The target is a DUF2384 domain-containing protein from Sphingomonas sp. ID1715, and the sequence used here may cover just one domain of it. Its binding site is a helical surface that mixes hydrophobic and charged side chains.

Target sequence: MPSQETPPGGQIDELAEPALRTFFRIAEAWSLNDPEQMRVLGISSLALLRAWRGEGLSSFDEEALERISLVIGIFKAINTLLPDAARANAWMRSPNKAPLLQGETAVAFIVDGDLARLQALRAYLDAEVGHD

Starting minibinder, 76 residues: MRLLELLLALYKELMDFIYFFISSGGPGEDQKKLEKEVFDFAVKVLKAIYVQLEKEEEERKKKKKKKKKKKKKKKN

This is the structural model for those sequences.
């Protein structure tokens, strides 16, 4: 008899705490507020966000892990392009005329909440790093 | 995306991140904390990859045993 207590995502659960700790440090560097963090993580419950900061890591899944991976990649890429941490963090909130961003800030672009936006920003920044 | 593919991509991302810090001559104290957290995360992802590889191998063996059992039953 299948049990609700034996989910197939046990390894994802093991990764939730270190993934979230890394994400929250990056979120702090980018000064993301709670709604912005929820949108980037792809969750719609403030209670869940607060649980993920503390004692309860339920509902952490592969998509959250993928989103965090992309955030880490974006952080690395911008800090490669702009080695001054203050400038790299400020870049995330500066209006940007790049064709991808069309006058939006990078933060505004990714707090849309669509996974594809994280993927697109990551790909854009990777191209900037590799083609310079 | 398959879980193993996600874990492998994540591991590569974390190792590239660590290499970035080594190559750039070391960040300040706040970025050293981030580097250490990323290293800890990378170690845990590597362990998860190993466990996932073992799980997929066990599942493959179970499928082979089920196919053998079905072949024996149909033959009789």

Nothing here has been tested at the bench, so the structures and all effects on binding are model predictions.

The binder presents two helices. Helix 1 runs along target E62, L65, S69, I72, F75 and K76, with a salt bridge to target R122. Helix 2 covers target Q11, L15, P18 and A19 and pairs acidic side chains with target R21 and R25. Each candidate is made from, and compared with, the best design so far, which I'll call the template. Changes always refer to binder residues.

L6Q/L10F/A48L comes out behind in the prediction. On helix 1, L6 lies against target E62, L65 and E66, whereas glutamine only grazes E62. F10 keeps the leucine's partners, target L65 and S69, and L48 on helix 2 adds target Q11 to L15, while binder D16 and V51 lose their contacts. Giving up hydrophobic cover at position 6 is a plausible cost, though it isn't isolated.

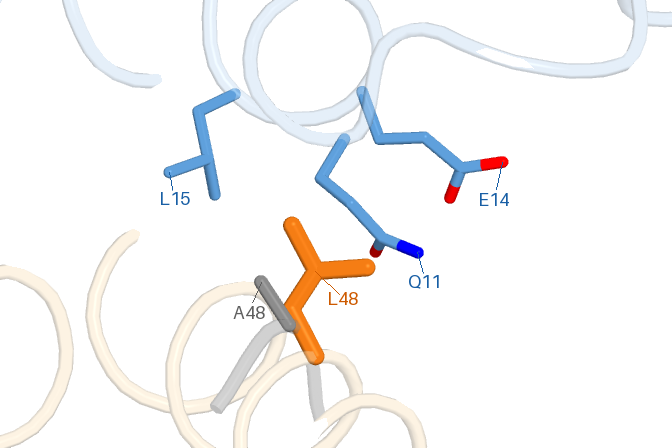
A48L beside target Q11, E14 and L15, with the old side chain gray, the new one orange and target residues blue. In every panel, a dashed line is a polar contact in that particular model; some don't hold up in repeat predictions, and the text doesn't count them.

L10R/E13M/D16S is far inferior by the score, and the model cannot place it reliably. In the template, L10 rests on target L65 and S69, E13 pairs with target R122, and D16 meets target K76. Putting a charge against L65 while removing acids near basic residues could disrupt much of helix 1's interface.

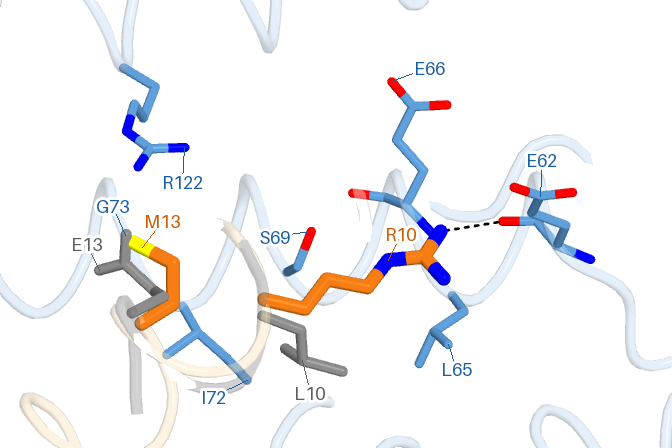
E13M and L10R with target L65, S69, I72 and R122.

L6G/F17Y/F41A is expected to reduce affinity sharply, again without a trustworthy pose. Glycine strips away the side chain covering target L65 and tends to destabilize helices. Tyrosine adds a hydroxyl to the ring lying against target I72, F75 and K76, and alanine leaves little of the F41 that spans target P18, A19, L65 and I72. Too much hydrophobic surface probably goes at once.

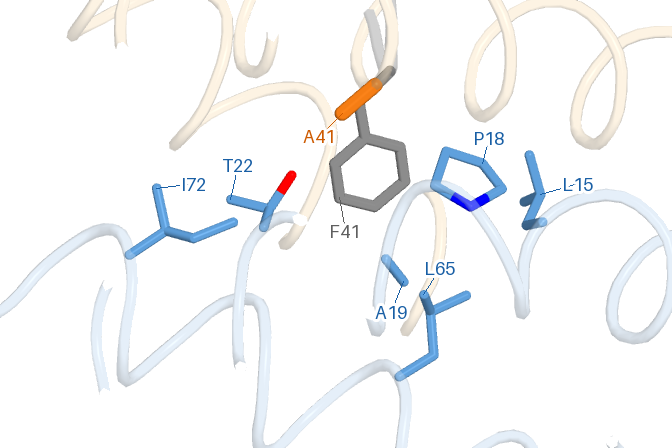
F41A, laid onto the earlier design's pose, with target P18, A19, L65 and I72.

With L3K/F17Y/K33V, the candidate is inferior by the score. L3 contacts target I12 and E62, but lysine only skims E62, forming no salt bridge. Y17 keeps target F75 and K76 and loses I72, V33 hardly reaches the target R25 that K33 lay against, and binder D40 loses its bridge to target R21. Any of these could contribute.

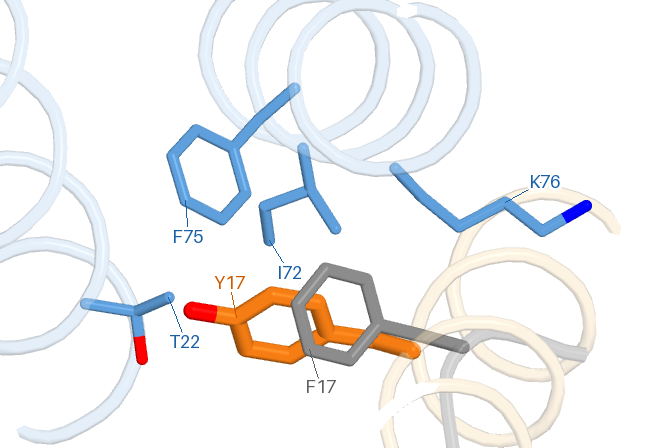
F17Y with target T22, I72, F75 and K76.

D16V alone is expected to reduce affinity. Valine still touches target K76, so the local contacts explain little, although the D40 bridge to target R21 disappears on the other helix. Aspartate may offer a useful charge near that lysine, and valine is also a mediocre helix former.

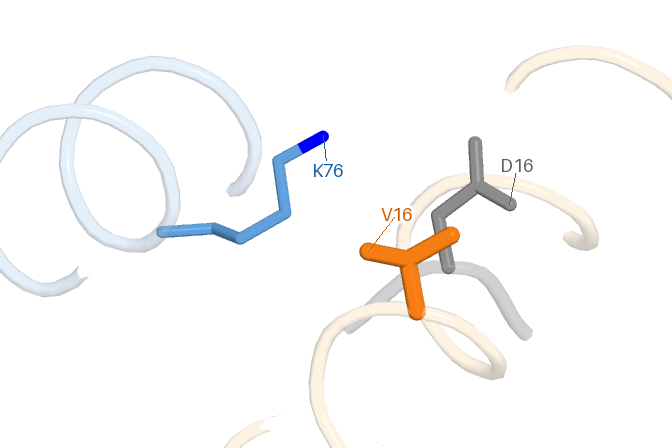
D16V next to target K76.

E37D comes out ahead in the prediction and becomes the template. On helix 2, glutamate touches target R21 and R25 but forms a salt bridge only with R25. Aspartate bridges to both, suggesting that the shorter side chain holds its carboxylate in a better spot between the arginines. The gain comes despite binder L6 losing contact with target L65.

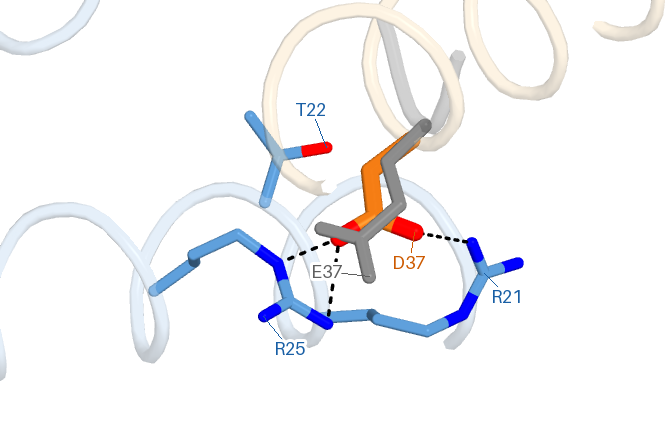
E37D with target R21, T22 and R25.

L3F/E13N/F41L is superior by the score, and all three changes are carried forward. F3 extends the leucine's contact with target I12 to Q11 and E62. N13 trades the salt bridge with target R122 for hydrogen bonds to R122 and to target S69, including its backbone. L41 keeps target P18 and A19 but gives up L65 and I72, while binder L6 regains L65 and A48 loses a backbone hydrogen bond to target Q11. The broader packing and new hydrogen bonds may outweigh those losses, but no one change can take the credit.

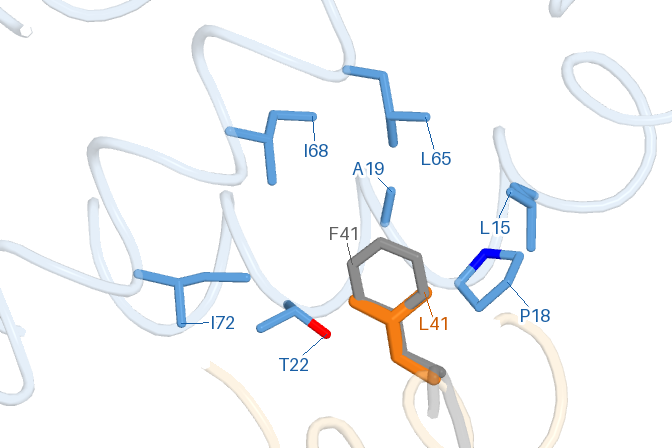
F41L with target P18, A19, L65 and I72.

L10E/L34S/K44F falls far behind in the prediction, with no dependable binding mode. Glutamate puts a charge where L10 meets target L65, and serine removes most of the side chain covering target R25, I26 and F75. F44 replaces a lysine that touches target P18 and sits near the like charge of R21. Any relief of that repulsion is presumably swamped by losing the leucines.

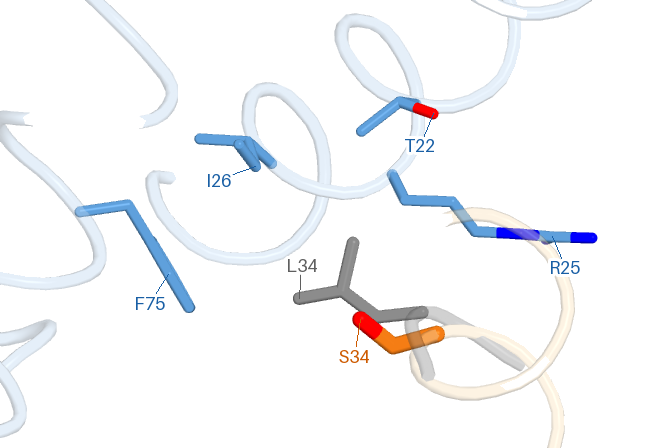
L34S, laid onto the earlier design's pose, with target R25, I26 and F75.

For L14M/D37F/L41V, the expected drop in affinity is large and the pose is uncertain. Phenylalanine cannot reproduce D37's salt bridges to target R21 and R25, which makes it the obvious suspect. However, methionine also alters the side chain against target I72, and valine shortens the one against target P18 and A19.

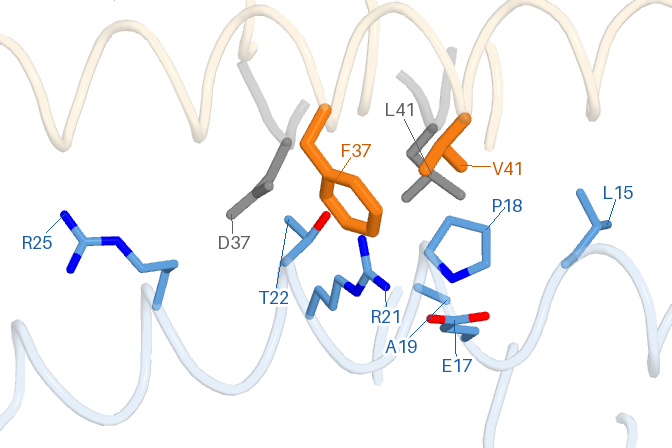
D37F and L41V with target P18, A19, R21 and R25.

D40A leaves the score essentially level, so the template stays. The salt bridge to target R21 gives way to a faint contact, and binder K44 no longer sits close to that arginine. Perhaps the lost attraction and lost repulsion cancel, or D37 suffices. Either way, losing the D40 bridge looks like a weak explanation for the earlier setbacks.

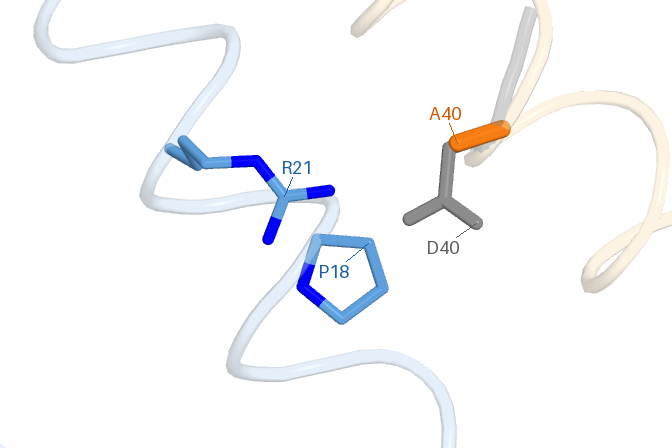
D40A with target P18 and R21.

N13Q/D37H/A48T is inferior by the score. Q13 still hydrogen-bonds to target S69 and R122, with its backbone partner switching from S69 to G73. H37 lies against target R21, T22 and R25 but forms no salt bridges, and T48 moves from target L15 to Q11. Binder F3 loses target Q11, L34 loses R25 and D40 loses its bridge. With the arginines left unpaired, electrostatics is a likely cause.

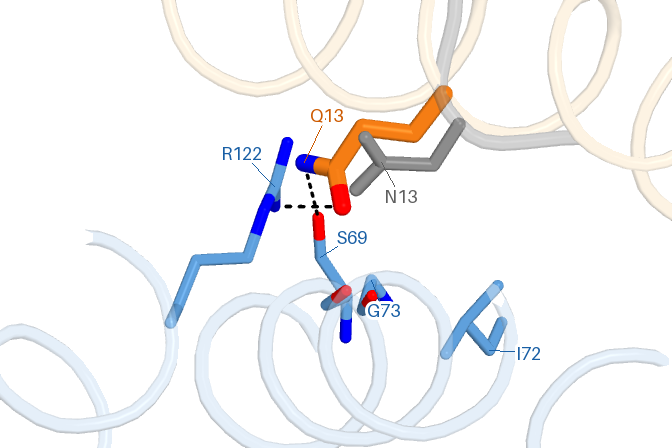
N13Q with target S69, I72, G73 and R122.

The prediction puts D16N/F17Y/A48N behind the template. N16 hardly reaches target K76, and Y17 again keeps target F75 and K76 without I72. N48 retains target L15 and adds hydrogen bonds to Q11, and binder K47 gains a salt bridge to target E14. Those new polar contacts apparently don't make up for the changes on helix 1.

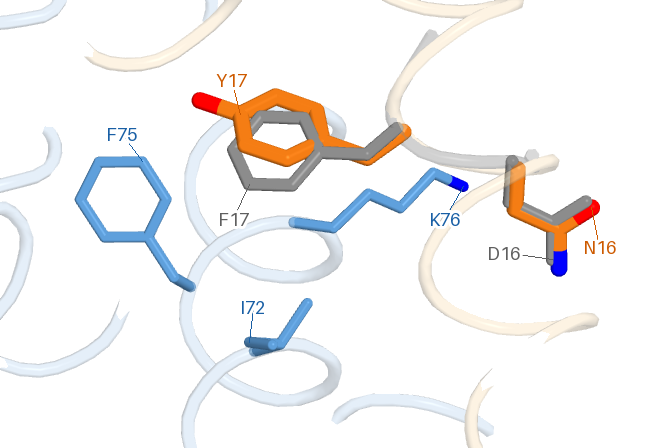
F17Y and D16N with target I72, F75 and K76.

K62R makes no real difference to predicted affinity and isn't kept. Neither side chain holds a contact with the target from this far along helix 2, and the charge is unchanged.

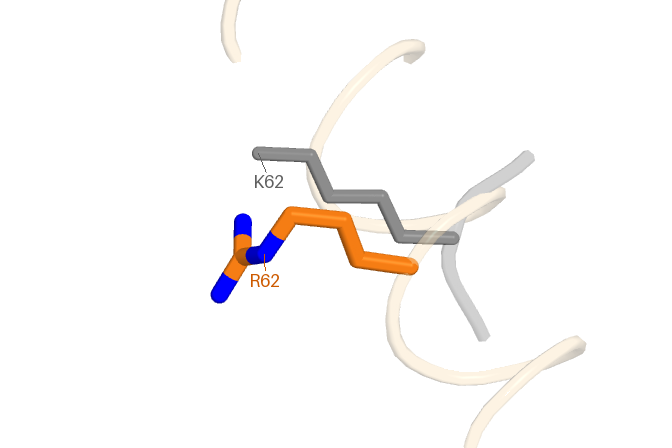
K62R, with no target residue near enough to draw.

F17L/I22A/G28T is expected to enhance affinity, and it becomes the template. L17 keeps target F75 and K76 while letting go of I72. Position 22 on helix 1 has no lasting target contact before or after, T28 in the loop newly brushes target A85, and binder N13 gains contact with target G73. A smaller residue at 17 may let the helix settle closer, or the other changes may help the binder's own shape. Since leucine also loses I72, that loss alone is unlikely to explain the tyrosine candidates.

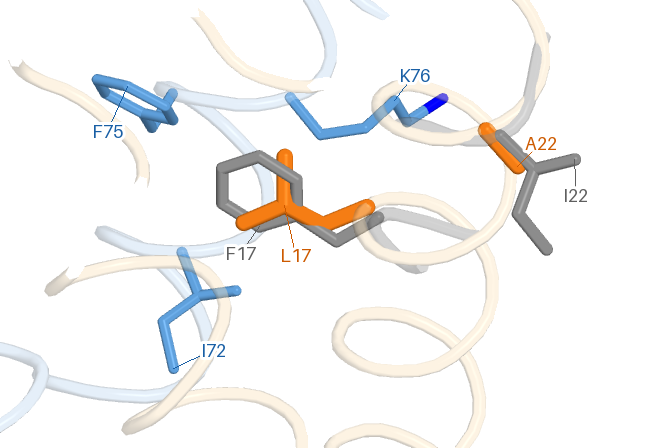
F17L and I22A with target I72, F75 and K76.

G26K/E54K/K64A is about even with the template by the score and isn't adopted. Position 26 in the loop and positions 54 and 64 on helix 2 stay clear of the target. Binder A48 loses contact with target L15 at no evident cost.

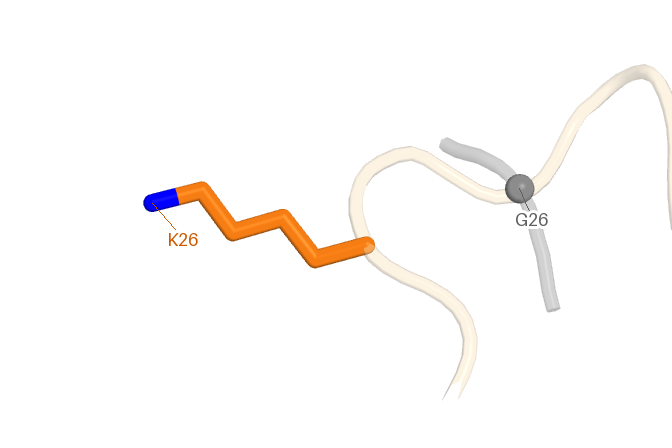
G26K, with the old binder laid onto the new pose and no target residue near enough to draw.

K63R also ties with the template in the prediction and is set aside. It exchanges one positive side chain for another on a stretch of helix 2 that doesn't engage the target.

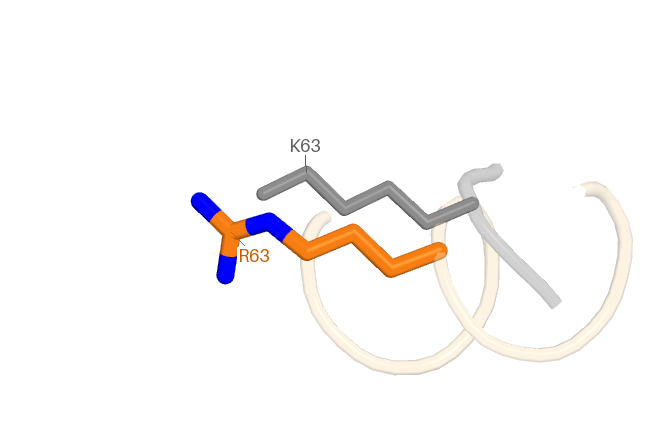
K63R, with no target residue in drawing range.

L7Y/L17D/D37E is much inferior by the score, and no convincing complex emerges. Tyrosine adds bulk where L7 only grazes target L15 and L65. Aspartate replaces the leucine against target F75 and K76, and E37 undoes the earlier gain at the arginines. Because the starting design docks with E37, crowding at 7 or a charge against F75 seems the likelier reason the pose is lost.

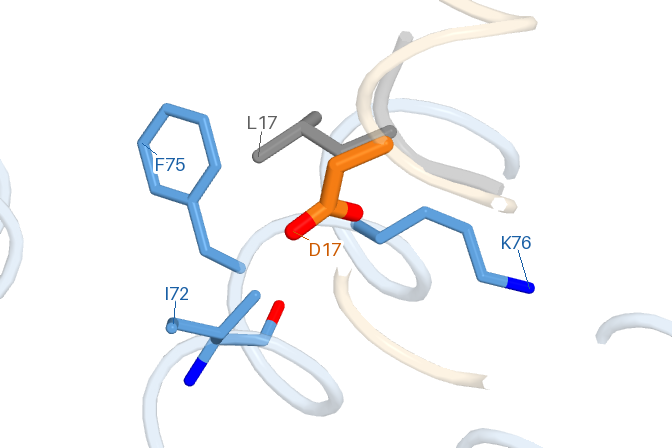
L17D, laid onto the earlier design's pose, with target I72, F75 and K76.

A9V/L41M/V45A is expected to reduce affinity. Position 9 remains marginal, with valine brushing target R122 as well as S69. M41 keeps target P18 and A19 and swaps T22 for I72, while A45 nearly loses the contact V45 makes with target L15. Binder D37 gains packing against target R25, A48 regains its hydrogen bond to target Q11, and K33 no longer crowds the charge of R25. Uncovering L15 may outweigh these gains, though methionine could share the blame.

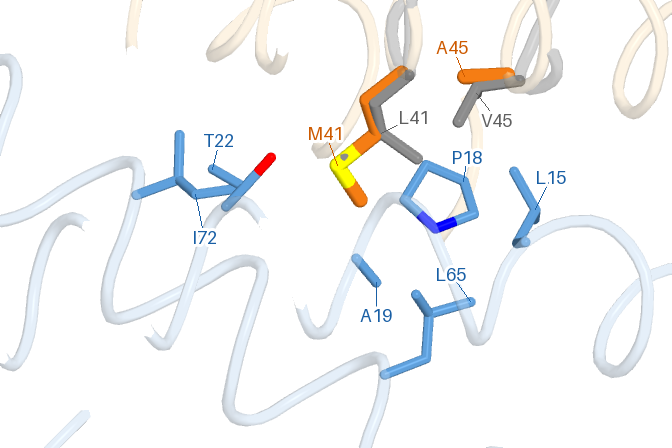
L41M and V45A with target L15, P18, A19, T22 and I72.

The best design overall carries L3F/E13N/F17L/I22A/G28T/E37D/F41L. It comes out far ahead of the start in the prediction, and its interface is modelled with confidence.

Final sequence: MRFLELLLALYKNLMDLIYFFASSGGPTEDQKKLEKDVFDLAVKVLKAIYVQLEKEEEERKKKKKKKKKKKKKKKN

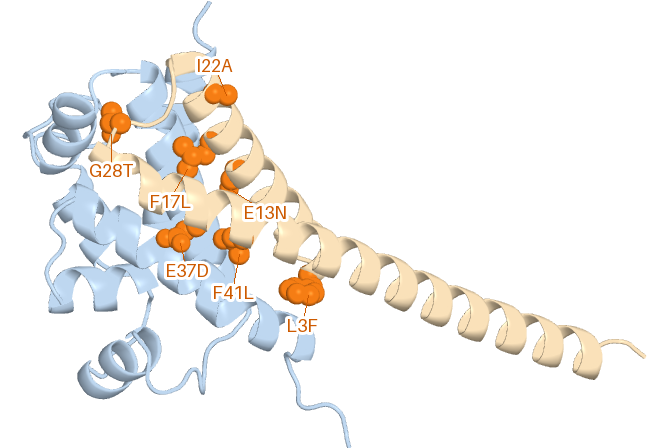
The whole final complex, with the target pale blue, the binder pale orange and side chains that differ from the start as orange spheres.

For this target, the predictions favor a hydrophobic binder face with a few well-placed polar groups. On helix 1, that means phenylalanine at 3 against target I12, leucines at 6 and 10 over target L65, and leucines at 14 and 17 against target I72 and F75. F20 covers target N79 and T80, though it was never varied. On helix 2, L34, L41 and V45 cover target I26, P18 and L15 respectively. Most of these preferences come from grouped changes, so individual contributions are uncertain.

The best-isolated preferences are aspartate at 37, bridging target R21 and R25, and aspartate over valine at 16, beside target K76. Asparagine at 13 appears well suited to hydrogen bonding with target S69 and R122. The predictions argue against charged or very small residues in the hydrophobic face, tyrosine at 17, and removing the acid at 37. Binder D40 looks dispensable, and the changes tried toward the far end of helix 2 have little predicted effect.